The target is a barstar (barnase inhibitor) domain-containing protein from Intrasporangiaceae.

Target sequence: MRVLNDRVDLDGLIADAVEEGRQVQVIPGRATKQATLEAFSQELNFPEWFGMNLDALADCLDTLARESEGEWEIVWDGIAELRRDDPRAAAGIESILRELNDEHPKVHVTLINR

Starting antibody Fv, numbered sequentially along each chain: VH: QVQLQQSGAELVKPGASVKLSCKASGYTYLSDINYWVKQRPGQGLEWIGEIGLYKGKTNFNEKFKSKATLTVDKSSSTAYMQLSSLTSEDSAVYYCTRETEEIYWGQGTLVTVSA VL: DIQMTQSPASLSVSVGETVTITCRASENVDFNVAWYQQKQGKSPQLLVYAADYLADGVPSRFSGSGSGTQYSLKINSLQSEDFGSYYCQHNSKNTITFGGGTKLEIK

Backbone model:
């Protein structure tokens, strides 16, 4: 898993992922845990029964990784506001994404610190 | 991991130009940024400017904007910095870096400007 | 440009002590802060990036913290190999600025 700063060239990042044969999904940054979970649900098409908590996030991401064909690049773009305003939620989500990245060879995670 | 190998020391006369090189080995991303840092003897670190690998976009410290020219050759994985109109104030060690997630540094190139 | 004010400029400490070095940014840098160690005659070596991420191979006695405009590097249980110069850096927006440095000397 990579943690990049706000100077990163997102177009270059997407081009890197495409050259590796990856589908790219960008998850926008949000100020609260709930808004962040909503952004993940919307961008990754989680089921309507998604429980809006960290355990549910981990379960849905694991299911996505096991059931997906091909390789993915998941980009959480804009983590700084949550890191400042809800550091426990930010750390919890980061831990889930690191585990996803490390346990699923076809899923690659990038965080952008902006 | 990225390793950066810089060109050798330069001894140059005032008013001349010099072109320093920085060859990267290992994996390289299009999202990477190459930047250069000046360090005079016994002094701190001073950012000169940067060049992005994807589209070659540059940003400079205003102090160095007319002094330094940055280029990159993606086929050889080599970044270049040309310093123009050299004076004794330009005598320093010049470091190249490659910024990915972490920041990797070359070994430095000593430039000595002597009449 | 964003200024980085680093303190203290120098520090004399004994092995085993805990050291804290601080940097204040002139405006919010949103965790985009790196910390370096530089031994005399060597290139800087990255310790911490993104405010609190430990670089590969760096001992766990090093840690970074902070948010907004206030950032710190902490060295727990100082070892004899830890003396040298330390620099903070912001790498936010379109510019990069280094702190003035902290010379860490062993008492």

All structures and binding changes here are computed predictions, not measurements.

## Round 1: heavy-chain Y54P

How does binding shift, if at all, with heavy-chain Y54P?

It is not predicted to shift, so the starting design remains the template. The tyrosine rests against target D11, G12 and A15, whereas proline only grazes target D9. Elsewhere, heavy-chain Y29 gains a hydrogen bond to target E20, and heavy-chain E101 loses one to the backbone of target V3. The ring's packing appears dispensable.

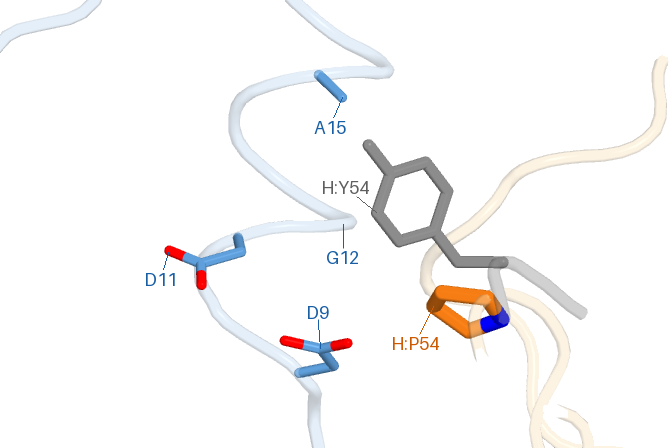
Heavy-chain Y54P, with the old side chain in gray, the new one in orange and target D9, D11, G12 and A15 in blue. Only one of the repeated predictions is pictured each time, with dashes for its possible hydrogen bonds; a bond that most other predictions lack is treated as absent in the text.

## Round 2: heavy-chain Y29K

Does heavy-chain Y29K leave binding intact?

Yes, and predicted binding improves, so this variant becomes the template. Lysine lies against target D16, as tyrosine does, but brings a positive charge near target R2, which hardly explains a gain. The benefit may be indirect: heavy-chain K55 forms a salt bridge with target D11 and light-chain Y49 meets target V3, although heavy-chain L30 and E101 give up some contacts.

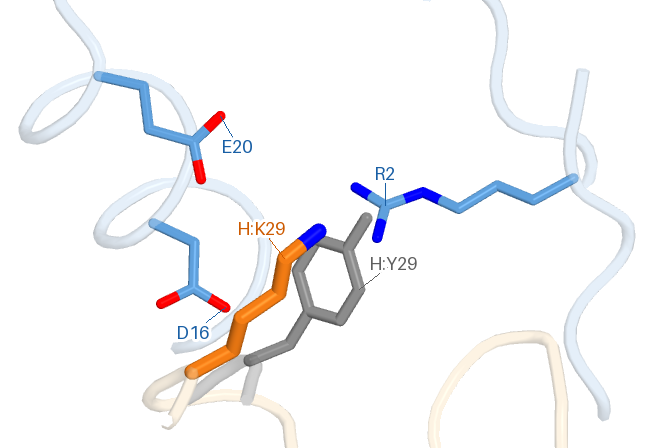
Heavy-chain Y29K beside target R2, D16 and E20.

## Round 3: light-chain I96E

Where does light-chain I96E stand relative to the template?

Behind it in predicted binding, and the mutation is dropped. Glutamate keeps isoleucine's contact with target R7 and even adds a salt bridge. However, that arginine already pairs with heavy-chain E50 and E99. Crowding in another acid, and stripping water from it, may cost more than the new bridge returns.

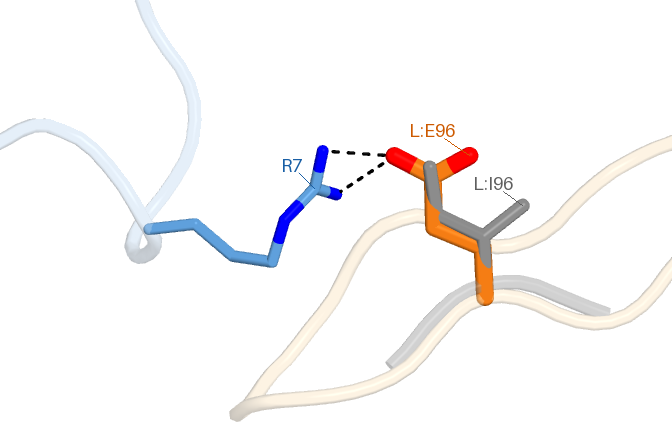
Light-chain I96E beside target R7.

## Round 4: heavy-chain L30M

Can heavy-chain L30M be introduced without losing binding?

Yes, binding is expected to hold steady, and the template keeps leucine. Both residues touch target A15 and hydrogen-bond to target D16 through their backbone. Methionine also leans on that aspartate, but exchanging one flexible nonpolar side chain for another seems to matter little.

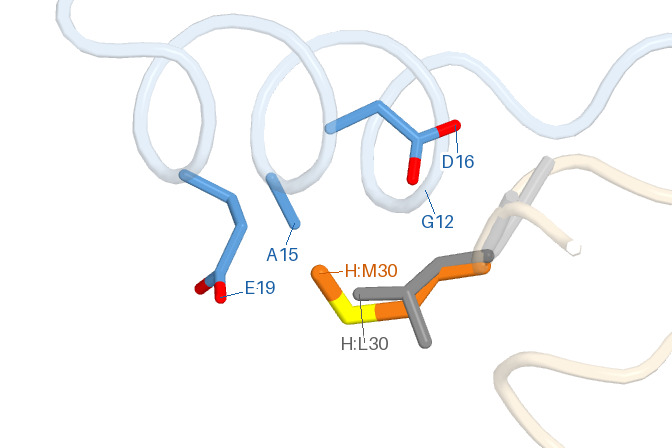
Heavy-chain L30M with target G12, A15, D16 and E19.

## Round 5: heavy-chain E50S + light-chain F31Y

Would swapping in heavy-chain E50S + light-chain F31Y be an upgrade?

No, it is a large predicted downgrade, and neither mutation is kept. The short, neutral serine loses glutamate's salt bridge to target R7. In the light chain, tyrosine gives up phenylalanine's packing against target A80 and R84, stays in contact with target R83 and N113, and adds a hydrogen bond to the R83 backbone. Either loss could hurt, and this round cannot separate them.

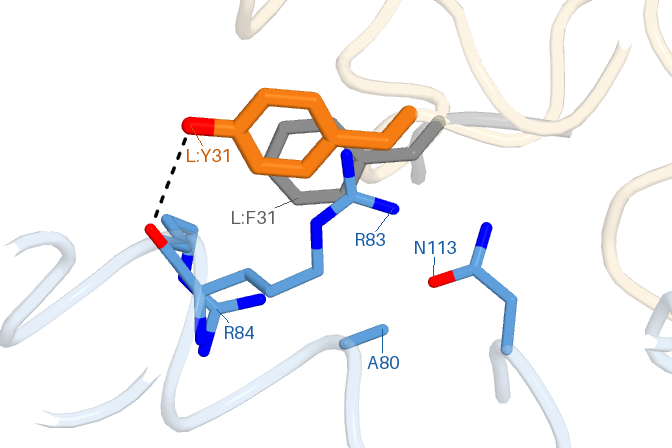
Light-chain F31Y with target A80, R83, R84 and N113.

## Round 6: heavy-chain Y27P

Is heavy-chain Y27P harmful or helpful?

Neither, according to the prediction, and the template is unchanged. Tyrosine only brushes target E20, and proline makes no lasting contact, so there is probably little to lose. The salt bridge from heavy-chain K55 to target D11 also disappears, a reason for caution in crediting it with the gain in round 2.

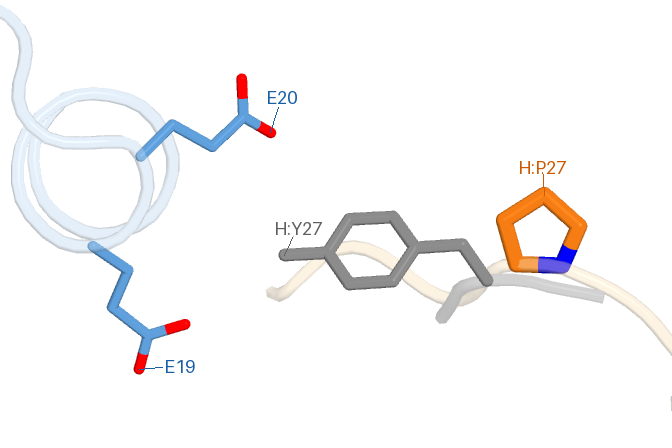
Heavy-chain Y27P near target E19 and E20.

## Round 7: light-chain D30S

Does light-chain D30S move binding in either direction?

Modelled binding stays about where it is, and the template retains aspartate. Serine loses the contact with target A80 and the salt bridge to target R84, but preserves the backbone hydrogen bond to target N113. The bridge apparently adds little, as often happens when water competes for both charges.

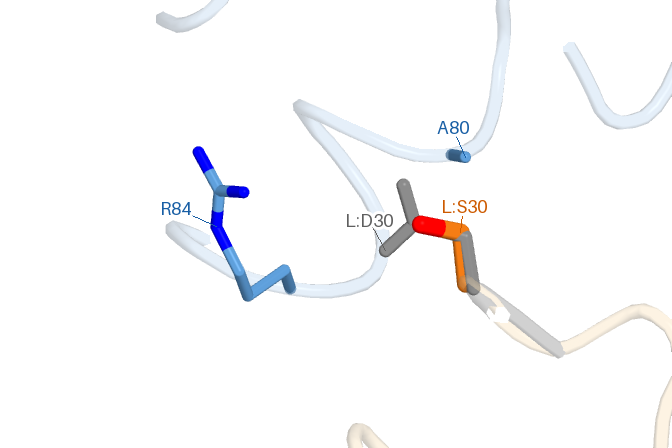
Light-chain D30S beside target A80 and R84.

## Round 8: heavy-chain E50R

Is binding preserved with heavy-chain E50R?

No, predicted binding is severely impaired, and the mutation is discarded. The new arginine lies against target R7 and hydrogen-bonds to its backbone, but a salt bridge has given way to neighboring positive charges. Light-chain N91 gains contact with target R7, while light-chain Y49 leaves target V3. Together with round 5, this suggests that the acid at heavy-chain position 50 is important.

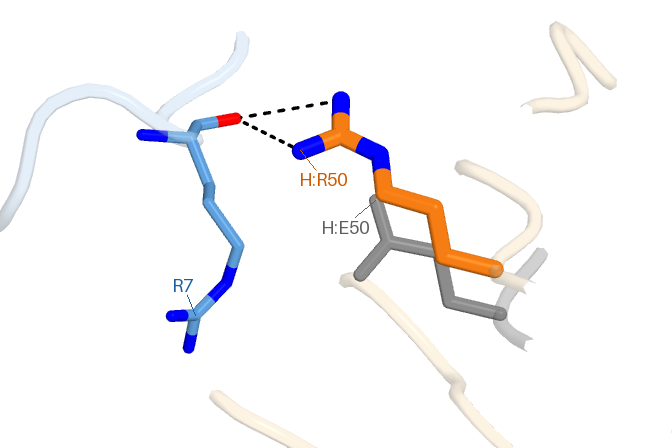
Heavy-chain E50R beside target R7.

## Round 9: heavy-chain Y35K

How does heavy-chain Y35K compare with the template?

It is predicted to fall behind and is not kept. Tyrosine merely skims target R7, whereas lysine places a like charge beside it, and the salt bridge from heavy-chain E99 to that arginine is lost. The lysine probably disturbs the acidic surroundings that suit target R7.

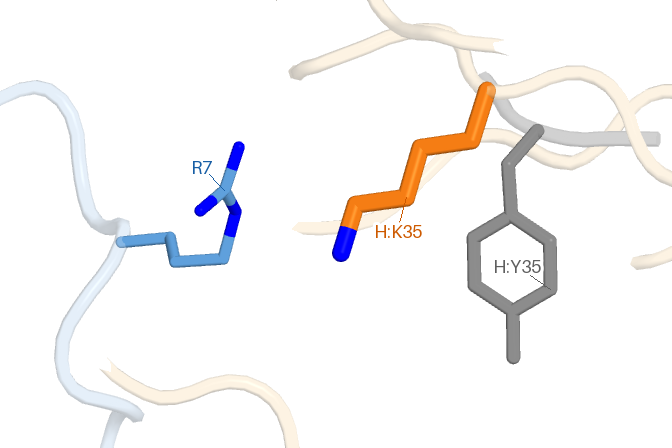
Heavy-chain Y35K near target R7.

## Round 10: heavy-chain Y35W

Can the antibody take heavy-chain Y35W at no cost to binding?

Yes, computed binding holds, though without a gain the template keeps tyrosine. Tryptophan makes the same glancing contact with target R7. Since a larger neutral ring is tolerated, lysine's trouble here likely comes from its charge or from the missing aromatic ring.

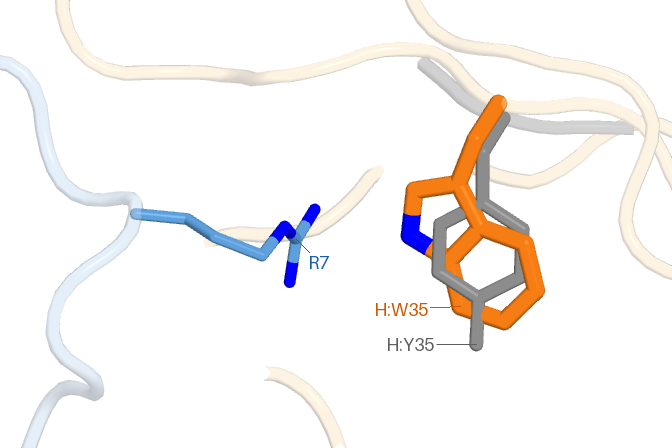
Heavy-chain Y35W near target R7.

## Round 11: heavy-chain E101D + light-chain T95S

Suppose heavy-chain E101D + light-chain T95S go in together. Is that an upgrade?

Yes, a predicted upgrade, and both join the template. Aspartate keeps glutamate's packing and salt bridge with target R2, while serine, like threonine, scarcely reaches target R7. Elsewhere, heavy-chain K55 settles against target D9. Each mutation trims a side chain while conserving its chemistry, but the contacts do not clearly explain the gain, and neither can be credited alone.

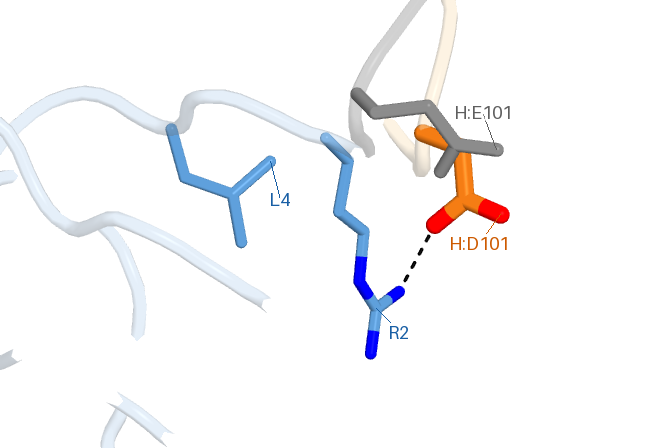
Heavy-chain E101D with target R2 and L4.

## Round 12: heavy-chain L30N

Does heavy-chain L30N help or hurt?

Apparently neither, in the prediction, so leucine stays. Asparagine retains leucine's contacts, touches target G12 and adds hydrogen bonds to target D16 and E19. Meanwhile, heavy-chain S31 leaves target G12, and heavy-chain K55 loses its packing and salt bridge with target D9. The gains and losses may cancel.

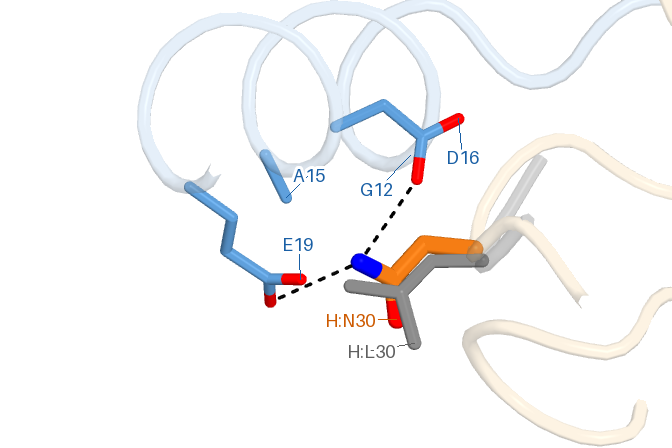
Heavy-chain L30N with target G12, A15, D16 and E19.

## Round 13: heavy-chain Y54R

What shift in binding, if any, comes with heavy-chain Y54R?

Essentially none is predicted, and the template stands. Arginine stays against target G12 but trades the ring's contacts with target D11 and A15 for a salt bridge to target D9. Heavy-chain K29 also pairs with target E20, while heavy-chain L30, I33 and K55 lose some packing. With proline tolerated too, this position looks permissive.

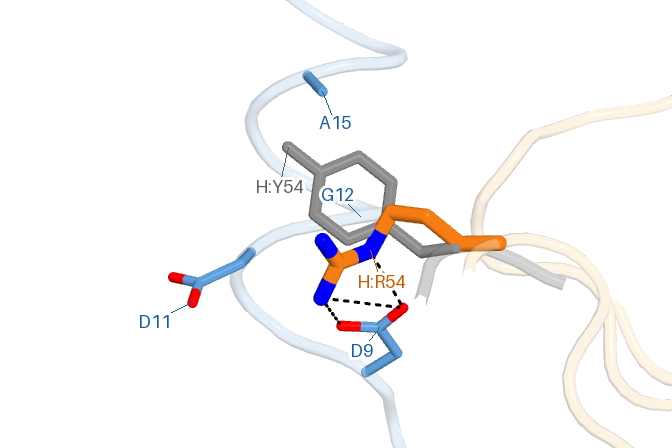
Heavy-chain Y54R with target D9, D11, G12 and A15.

## Round 14: heavy-chain T100H

Does binding remain intact with heavy-chain T100H?

Yes, and it is predicted to improve, so histidine enters the template. Threonine only grazes target L4, whereas histidine hydrogen-bonds through its backbone to target R2. That arginine also gains a hydrogen bond with heavy-chain S31 but loses its salt bridge to heavy-chain D101. Heavy-chain K29 pairs with target E20, despite nearing the like charge of target R22. The benefit plausibly comes from rearranged loops more than from any contact of the histidine ring.

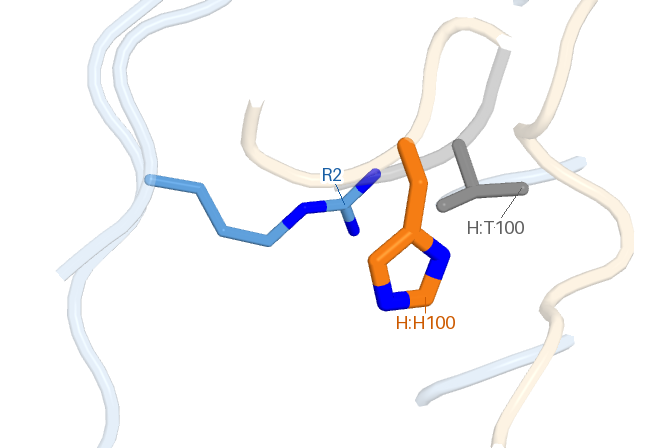
Heavy-chain T100H beside target R2.

## Round 15: heavy-chain S31R

Where does heavy-chain S31R place against the template?

Far behind in modelled binding, so serine is retained. Its small side chain hydrogen-bonds to target R2 and D16. Arginine keeps the backbone bond to target D16 and the contact with target L13, but loses those side-chain bonds and presses a positive charge against target R2. Heavy-chain K55 also parts from target D9. Both bulk and charge probably count against it.

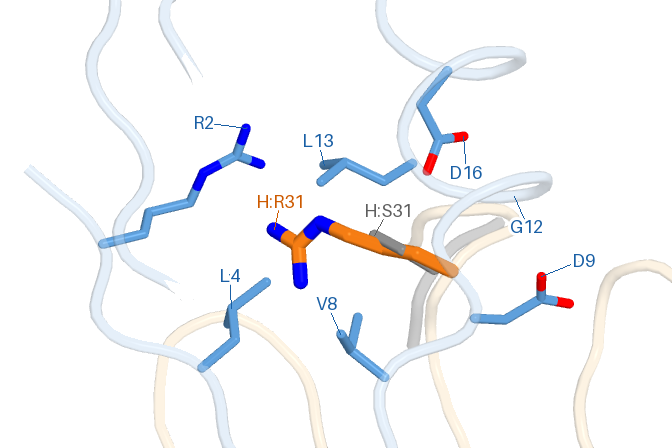
Heavy-chain S31R among target R2, L4, V8, D9, G12, L13 and D16.

## Round 16: light-chain S92N

Can light-chain S92N be made without sacrificing binding?

No, binding is expected to drop, and the mutation is left out. Serine hydrogen-bonds to target D6, while asparagine only brushes target D6 and R7. Light-chain N32 also loses its packing against target N113. Polarity alone seems insufficient, perhaps because the bond depends on the short reach of serine's hydroxyl.

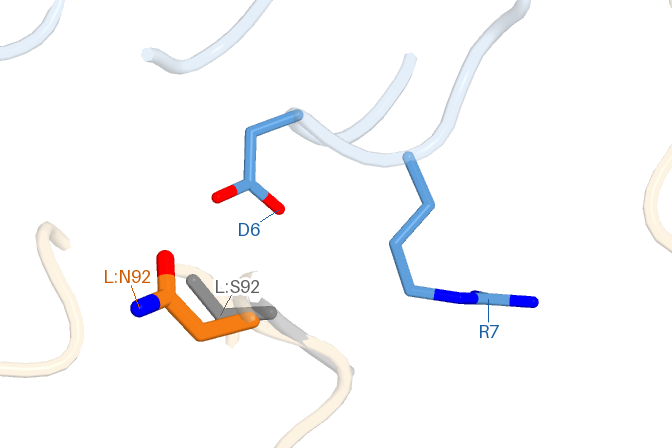
Light-chain S92N beside target D6 and R7.

## Round 17: light-chain S92L

Would light-chain S92L be an upgrade for binding?

No, it is a predicted downgrade, and serine stays. Leucine rests against target D6 but cannot replace the hydrogen bond. Other contacts also slip, including the bond between heavy-chain S31 and target R2. Both replacements at this position lose the bond to target D6, which points to it as the useful feature.

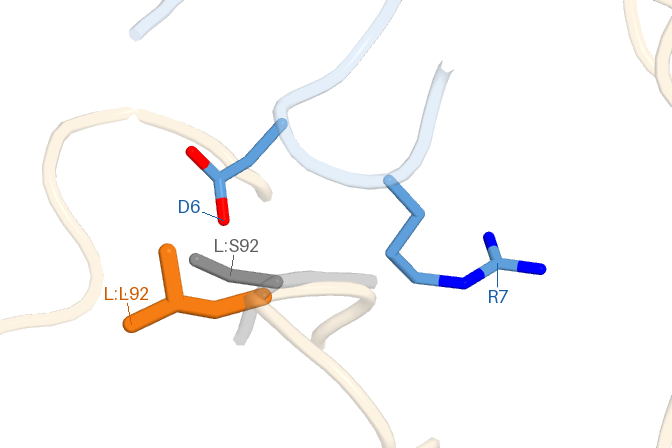
Light-chain S92L beside target D6 and R7.

## What the predictions favor

The best design carries heavy-chain Y29K + T100H + E101D and light-chain T95S. It is predicted to bind far better than the starting antibody, with a confidently modelled interface.

Its sequence: VH: QVQLQQSGAELVKPGASVKLSCKASGYTKLSDINYWVKQRPGQGLEWIGEIGLYKGKTNFNEKFKSKATLTVDKSSSTAYMQLSSLTSEDSAVYYCTREHDEIYWGQGTLVTVSA VL: DIQMTQSPASLSVSVGETVTITCRASENVDFNVAWYQQKQGKSPQLLVYAADYLADGVPSRFSGSGSGTQYSLKINSLQSEDFGSYYCQHNSKNSITFGGGTKLEIK

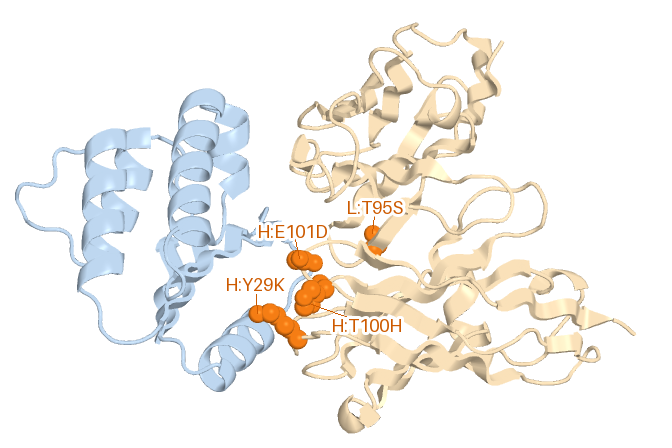
The whole final complex, with the target in pale blue, the antibody in pale orange and the side chains that differ from the start as orange spheres.

Around target R7, the predictions favor acids at heavy-chain 50 and probably 99, a neutral aromatic at heavy-chain 35, and nonpolar isoleucine at light-chain 96. They also favor small hydroxyl side chains at heavy-chain 31, facing target R2 and D16, and at light-chain 92, facing target D6.

Near target R2 and the helix bearing D16 and E20, the preferred residues are heavy-chain K29 and H100. Heavy-chain D101 and light-chain S95 are supported only as a pair. Light-chain F31 covers target A80, R83 and R84, though its contribution is never tested alone. Heavy-chain 27, 30 and 54 and light-chain 30 tolerate the replacements tried.

The predictions argue against adding positive charge or another acid beside target R7, placing a bulky cation at heavy-chain 31, or giving up the serine that bonds to target D6. An extra salt bridge or hydrogen bond does not by itself promise better predicted binding, so weigh each against the contacts it displaces and the charges already around it.